Biochemist: The target is a putative transcriptional regulator from Acidilobales, and the binder is a nanobody, numbered sequentially along its chain.

Target sequence: MSREGKISKAMARLIKNVTVHTLWIYVLAILARGSTYPYQVKKKIKDTFHFNPPTVTLYTVMYRLEKEGLIRKTENGSYEITEDGKIALKNASDTLKQLSETLDHI

Starting nanobody: DVQLVESGGGLVQPGGSLRLSCAASGFTSSILMEGWFRQAPGKEREFIGAIIVADGRTYYEVSEKGRFTISRDNSKNTLYLQMNSLRPEDTAVYYCAAAADKGEYNIEFYWGQGTLVTVSS

The two are predicted to dock like this:
């Protein structure tokens, strides 16, 4: 399969912008399924969403999410999503769904 | 110009120790996190560990915990990797990396050029 050589630059930019550049959504999605240690979040994103974020980028995003109160560290050192994080995840999902539906009905 | 420059690599005997340095310069945004990676011949680049610059919290690859220690001297803007009990399988090019915050989850990621560590008799 040689689709990589035929993906437009515009499409490649879109993929990057909705995956690595919005990584915070996928971190919230993984943690919404259950408390997870930081090391395991990278693997779960790869397995679930089929992209592989750079490790330092992932940890930096998790740090920002923690500072914003969207995730928190548990007593055993794993991370869990907060109520504010669940709201942000739902809003992100709704936003992406609405955009996709609008595009389909042009 | 933003630069990350690794140093301190070289030849070391098994069981020995080595300290790598990574000097950061030219950053106009705050560095939030720095880390170390390595790439052995024929292998994928692998994560070793990282440090949050502001509060000193560290993250390590589970298999490397205990032998490697990451630290940072914020006054010198320099990241360190202390490697102890070195083994031939630790032979690799070691890279530092930095994540700089441009705000609003806009994270820019930078690599150094690498420094070679060879562990051999």

Where does the nanobody sit?

Structural biologist: On a mostly helical surface, chiefly from target Thr55 to Glu68. It offers a valine and several threonines, the rings of Tyr59 and Tyr63, and charged residues such as Arg64 and Glu66. All structures here are computer models, and the binding effects are predicted from them rather than measured. Each round compares one mutation with the reference, the best design so far.

Biochemist: Does D101L undermine what the starting design already does well?

Structural biologist: Yes, it badly undermines predicted binding. Asp101 in CDR3 lies against target Arg64 and forms a salt bridge with it. Leucine cannot pair with that charge, and the variant has no reliable placement on the target. I infer that the starting interface depends on this bridge.

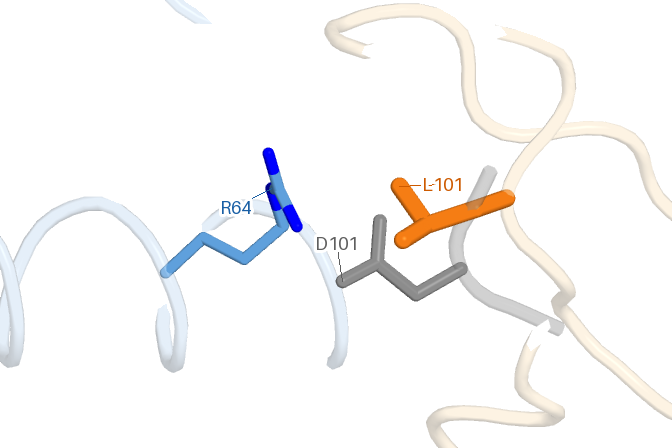
D101L beside target Arg64, with the old side chain gray, the new one orange and the target residue blue. Throughout, dashed lines are the polar contacts of just the one model drawn; the text counts only contacts that most of the models share.

Biochemist: I wonder whether A99Y makes this a weaker binder.

Structural biologist: Yes, it is predicted to be weaker. Ala99 in CDR3 rests its methyl group on target Thr60. With tyrosine, the binding geometry becomes uncertain, plausibly because a large ring has too little room there.

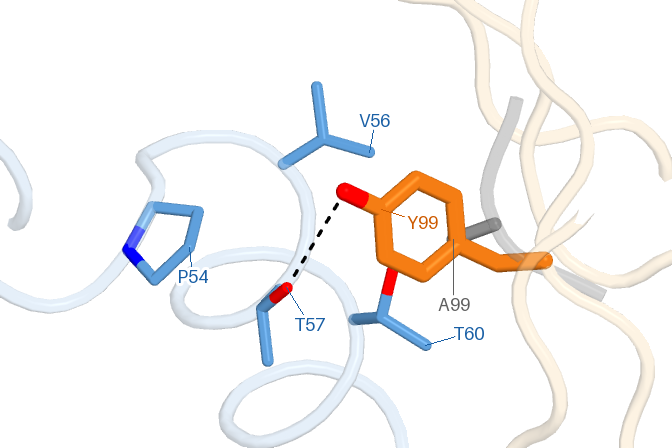
A99Y with target Pro54, Val56, Thr57 and Thr60.

Biochemist: Before I put A50L on the order sheet, does it hurt binding?

Structural biologist: Yes, predicted binding suffers. Ala50 in CDR2 only grazes target Val56. Leucine could in principle extend that contact, but it yields no dependable model of the complex, so its bulk may crowd the interface or the nanobody itself.

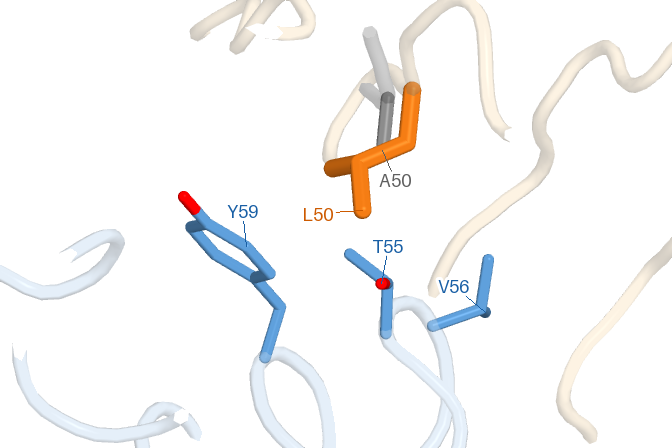
A50L near target Thr55, Val56 and Tyr59.

Biochemist: Is the F109E variant a weaker or stronger partner?

Structural biologist: Stronger, by the prediction. Phe109 in CDR3 simply leans on target Val56. Glutamate keeps that contact and adds hydrogen bonds to both the backbone and side chain of target Thr57, which a phenyl ring cannot supply. Binder Ile107 also reaches Thr57, while binder Tyr59 leaves target Pro38. The new polar anchoring probably explains the gain, and F109E joins the reference.

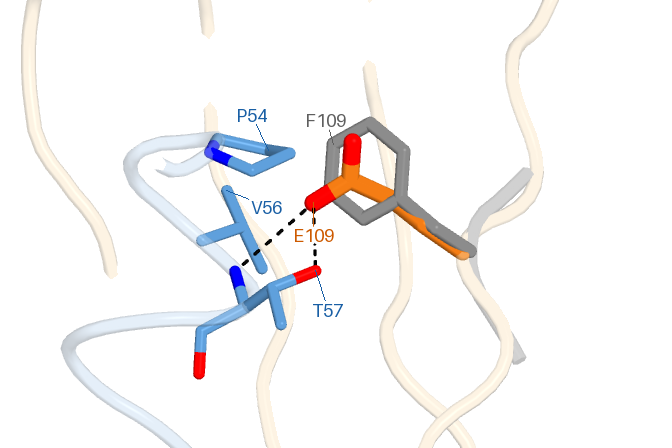
F109E with target Pro54, Val56 and Thr57.

Biochemist: Does E109D undermine what this new reference does well?

Structural biologist: Yes, severely, according to the prediction. Glu109 touches target Val56 and bonds twice to Thr57, whereas the aspartate variant cannot be placed with confidence. The charge is the same but the side chain is one methylene shorter, which suggests that reach matters. Glutamate stays.

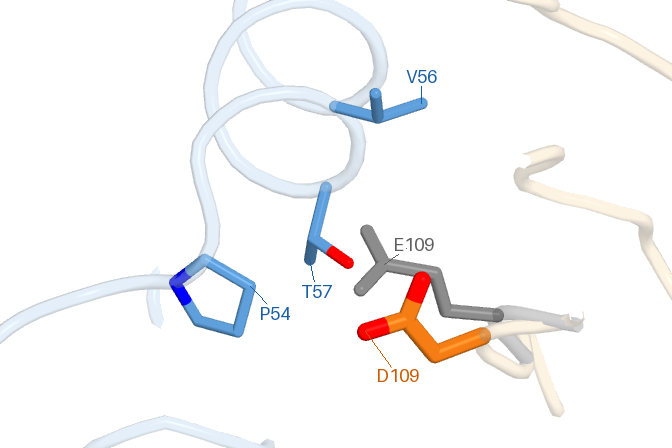
E109D laid onto the earlier design's pose, with target Pro54, Val56 and Thr57.

Biochemist: Might G35Y make it a weaker binder?

Structural biologist: Not weaker, just about equivalent in predicted binding. Gly35 in CDR1 has no consistent contact. Tyrosine reaches target Val56 and Tyr59 and hydrogen-bonds to the backbone and side chain of Thr60, while binder Trp111 also meets Val56. However, binder Met33 loses target Tyr59, binder Phe47 loses target Thr55, and binder Arg57 loses its salt bridge to target Glu66. Gains and losses seem to cancel, so glycine stays.

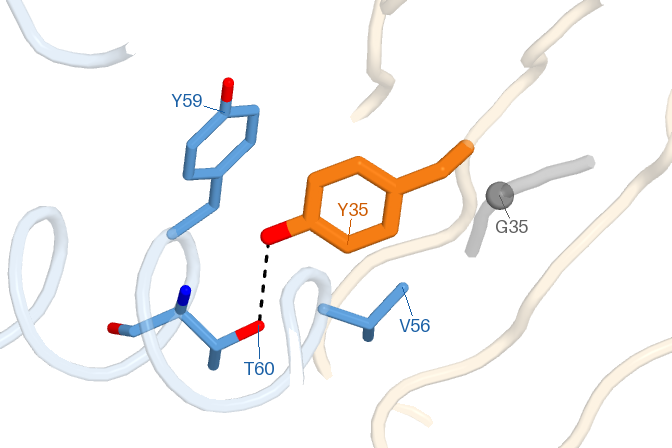
G35Y among target Val56, Tyr59 and Thr60.

Biochemist: Before I order D55V, will it hurt binding?

Structural biologist: Yes, binding is expected to suffer. Asp55 in CDR2 only brushes target Tyr63, and so does valine, so the local contacts explain little. Elsewhere, binder Glu109 loses its bond to the backbone of target Thr57, which may reflect a shift in how the nanobody sits.

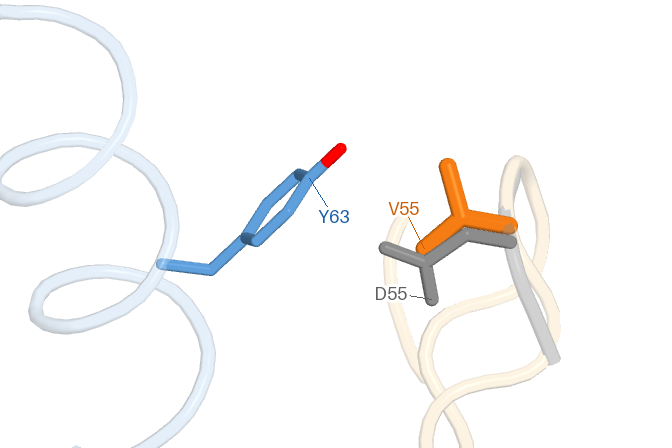
D55V beside target Tyr63.

Biochemist: Does G35I give a weaker or stronger partner?

Structural biologist: Weaker, it appears from the models. Unlike glycine, isoleucine touches target Val56, but binder Phe37 moves from that valine to target Tyr59. Binder Leu32 and Met33 lose target Thr60 and Tyr59, respectively. Binder Tyr59 gains target Tyr63, yet binder Arg57 comes close to another positive charge, target Lys67. Both substitutions at position 35 seem to displace existing contacts, and isoleucine offers no hydrogen bonds in return.

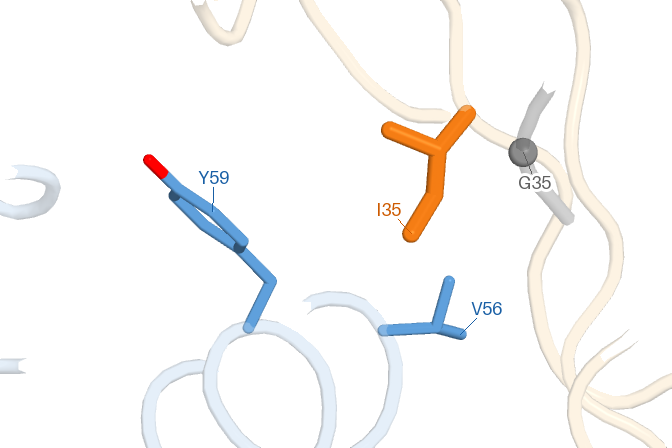
G35I with target Val56 and Tyr59.

Biochemist: Does D55N undermine the reference?

Structural biologist: No, it is predicted to keep pace. Asparagine gives up aspartate's faint contact with target Tyr63 but has a similar size and stays polar. Set beside valine, this suggests that shape or polarity matters more than charge here in the current reference. Asp55 is retained.

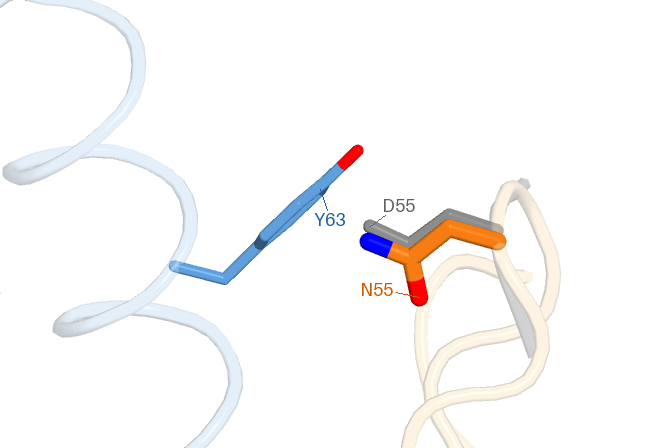
D55N near target Tyr63.

Biochemist: Can you tell me whether Y59L weakens the binder?

Structural biologist: Its computed binding is no weaker, just equivalent. The binder's Tyr59, in CDR2, rests against the target's own Tyr59, while leucine makes no lasting contact. That meeting of rings apparently contributes little, but with no gain the reference keeps tyrosine.

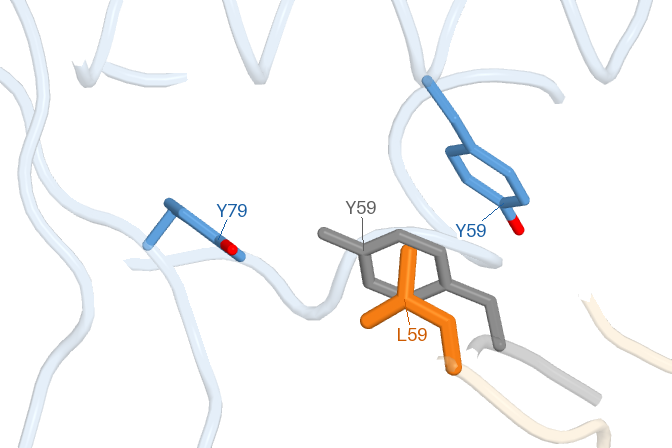
Binder mutation Y59L with target Tyr59 and Tyr79.

Biochemist: Before A99L goes on the order sheet, does it hurt?

Structural biologist: Yes, predicted binding suffers greatly. Binder Ala99 now fits against both target Val56 and Thr60, and with leucine no convincing arrangement emerges. Since an aromatic and an aliphatic replacement both fare worse, size is the likely problem.

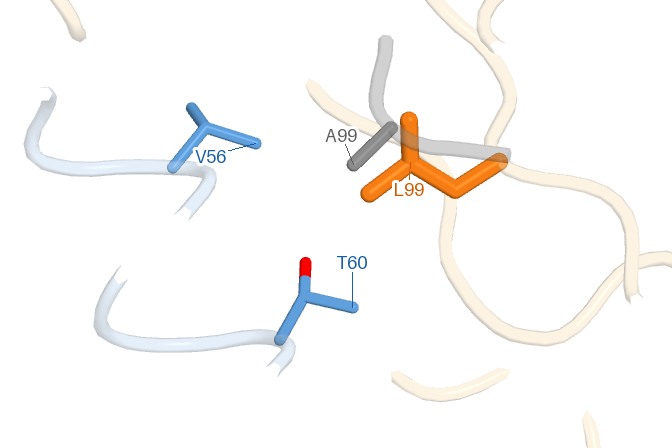
A99L with target Val56 and Thr60.

Biochemist: Is the Y105F variant weaker or stronger?

Structural biologist: Weaker, the prediction indicates. Tyr105 in CDR3 nestles against target Trp24, Arg64, Leu65 and Glu68, and hydrogen-bonds to Glu68. Phenylalanine preserves the packing but loses that bond, and binder Glu109 also loses its hold on the backbone of target Thr57. The hydroxyl therefore seems useful in this arrangement.

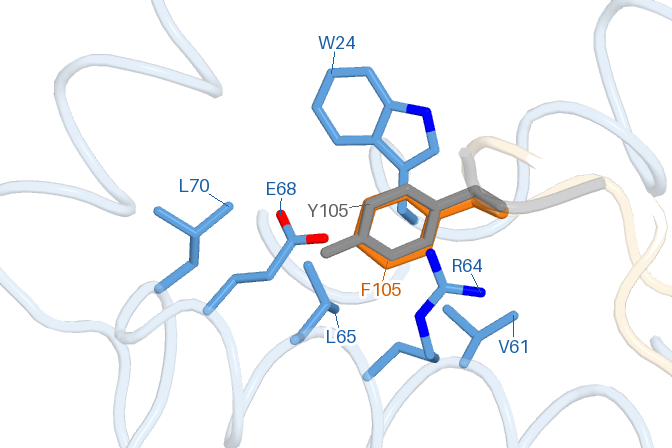
Y105F among target Trp24, Val61, Arg64, Leu65, Glu68 and Leu70.

Biochemist: Does I107T undermine what the reference does well?

Structural biologist: Yes, it undermines the modelled binding. Ile107 in CDR3 covers target Thr57 and Thr60, whereas the smaller, more polar threonine reaches only Thr60. Binder Glu109 again loses its bond to the Thr57 backbone. Isoleucine may both provide packing and steady that neighbouring bond.

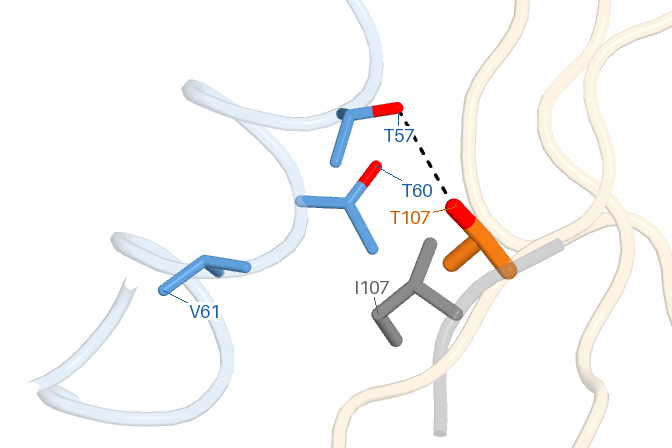
I107T with target Thr57, Thr60 and Val61.

Biochemist: I wonder if E104G leaves us with a weaker binder.

Structural biologist: Not weaker, just comparable in the prediction. Glu104 in CDR3 has no regular partner on the target, and glycine merely skims target Arg64. The side chain looks dispensable for binding, and the reference is unchanged.

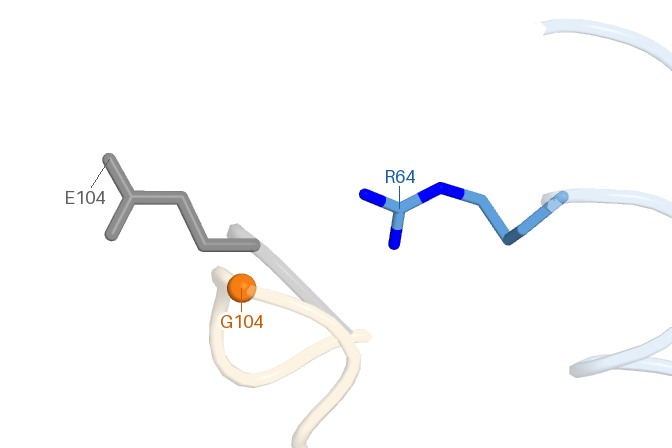
E104G near target Arg64.

Biochemist: Suppose I order D101L on the current reference. Does it hurt binding?

Structural biologist: No, here it is actually predicted to help. Asp101's salt bridge to target Arg64 gives way to a glancing leucine contact, and binder Tyr105 stops packing against target Trp24, Arg64 and Leu65. In exchange, binder Asp55 and Arg57 settle against target Tyr63, with Asp55 adding a hydrogen bond.

The only difference from the first round is F109E. My inference is that its anchor on target Thr57 lets the nanobody give up the bridge and engage CDR2 more closely. D101L is carried forward.

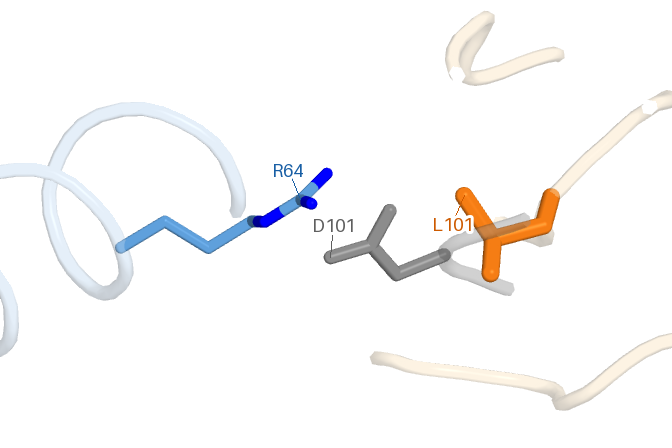
D101L beside target Arg64.

Biochemist: Is D55L then a weaker or stronger partner?

Structural biologist: Far weaker, by the prediction. Binder Asp55 now touches and hydrogen-bonds to target Tyr63. Leucine's side chain cannot make that bond, and the variant has no trustworthy binding mode. Together with valine and asparagine, this points to a preference for a polar residue, so aspartate stays.

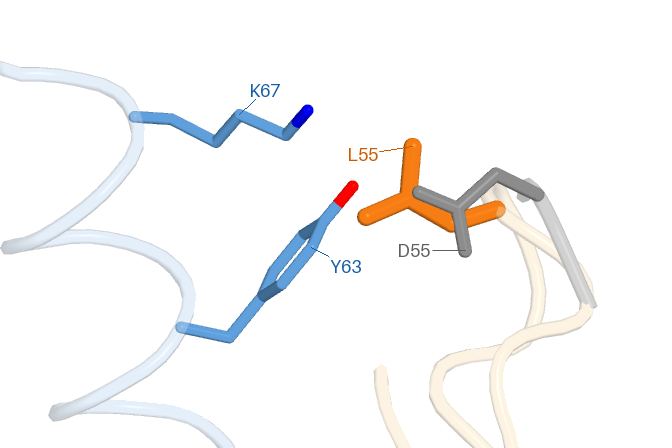
D55L laid onto the earlier design's pose, with target Tyr63 and Lys67.

Biochemist: Does I52T undermine what the reference has?

Structural biologist: No, it builds on it, with better predicted binding. Ile52 in CDR2 contacts target Tyr63, and threonine does too. The new interaction is a salt bridge from binder Asp55 to target Lys67. Perhaps a smaller, more polar neighbour lets those charges approach each other. I52T enters the reference.

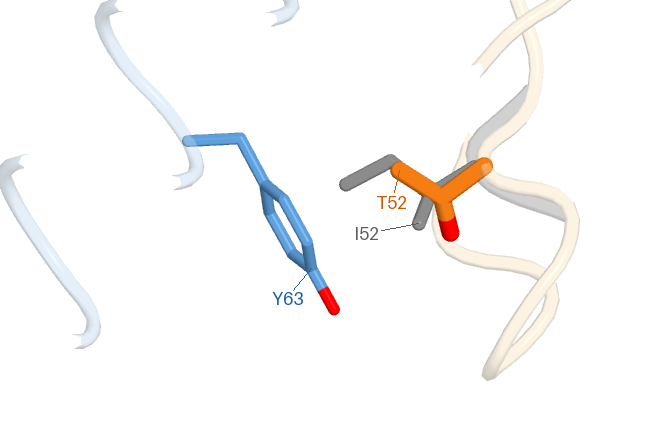
I52T beside target Tyr63.

Biochemist: Would I107T make this version a weaker binder?

Structural biologist: Yes, it is predicted to be weaker here too. Binder Ile107 sits against target Thr57, while threonine makes only marginal contact with target Thr57 and Arg64. In both backgrounds the substitution costs packing at Thr57, which argues for the larger hydrophobic side chain. Isoleucine stays.

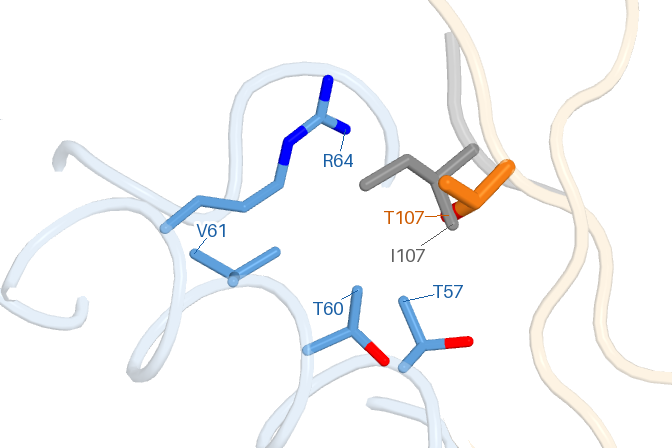
I107T with target Thr57, Thr60, Val61 and Arg64.

Biochemist: Which design is best overall?

Structural biologist: The one carrying I52T+D101L+F109E. Its predicted binding is far better than the starting design's, and its interface is modelled with confidence.

Its sequence is: DVQLVESGGGLVQPGGSLRLSCAASGFTSSILMEGWFRQAPGKEREFIGAITVADGRTYYEVSEKGRFTISRDNSKNTLYLQMNSLRPEDTAVYYCAAAALKGEYNIEEYWGQGTLVTVSS

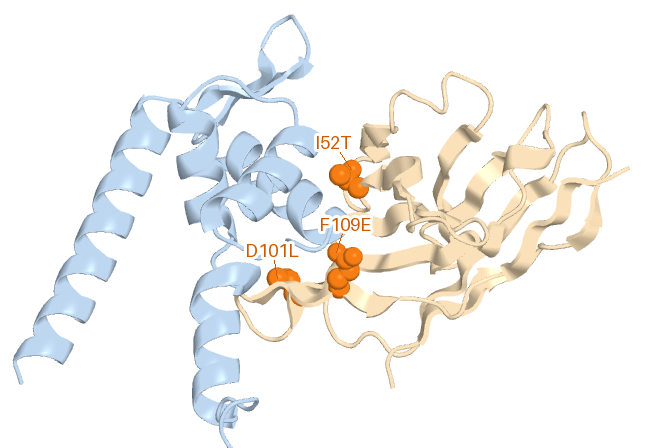
The whole final complex, with the target pale blue, the binder pale orange and the side chains of I52T+D101L+F109E as orange spheres.

Biochemist: So what does this target want from a binder?

Structural biologist: The predictions favor a hydrophobic centre with polar anchors. Binder Leu32, Met33, Phe37, Phe47 and Ala99 together cover target Thr55, Val56, Tyr59 and Thr60. In CDR3, position 109 favors glutamate, long enough to hydrogen-bond to target Thr57 and the Val56 backbone, with binder Ile107 packed alongside. Binder Asn106 and Glu108 meet target His21, and Glu108 pairs with target Lys16, though neither binder position is tested by mutation.

In CDR2, the favored pair is threonine at 52 and aspartate at 55. Both contact target Tyr63, and the aspartate bridges to target Lys67, while binder Arg57 bridges to target Glu66. Leucine at binder position 101 is favored only with Glu109 in place.

On the binder, the predictions argue against bulk at 50 or 99, hydrophobic residues at 55, a shorter acid at 109 and threonine at 107. They also prefer tyrosine to phenylalanine at 105, at least alongside Asp101. Neither larger residue at 35 improves on glycine, apparently because the contacts they add come at the expense of their neighbours'.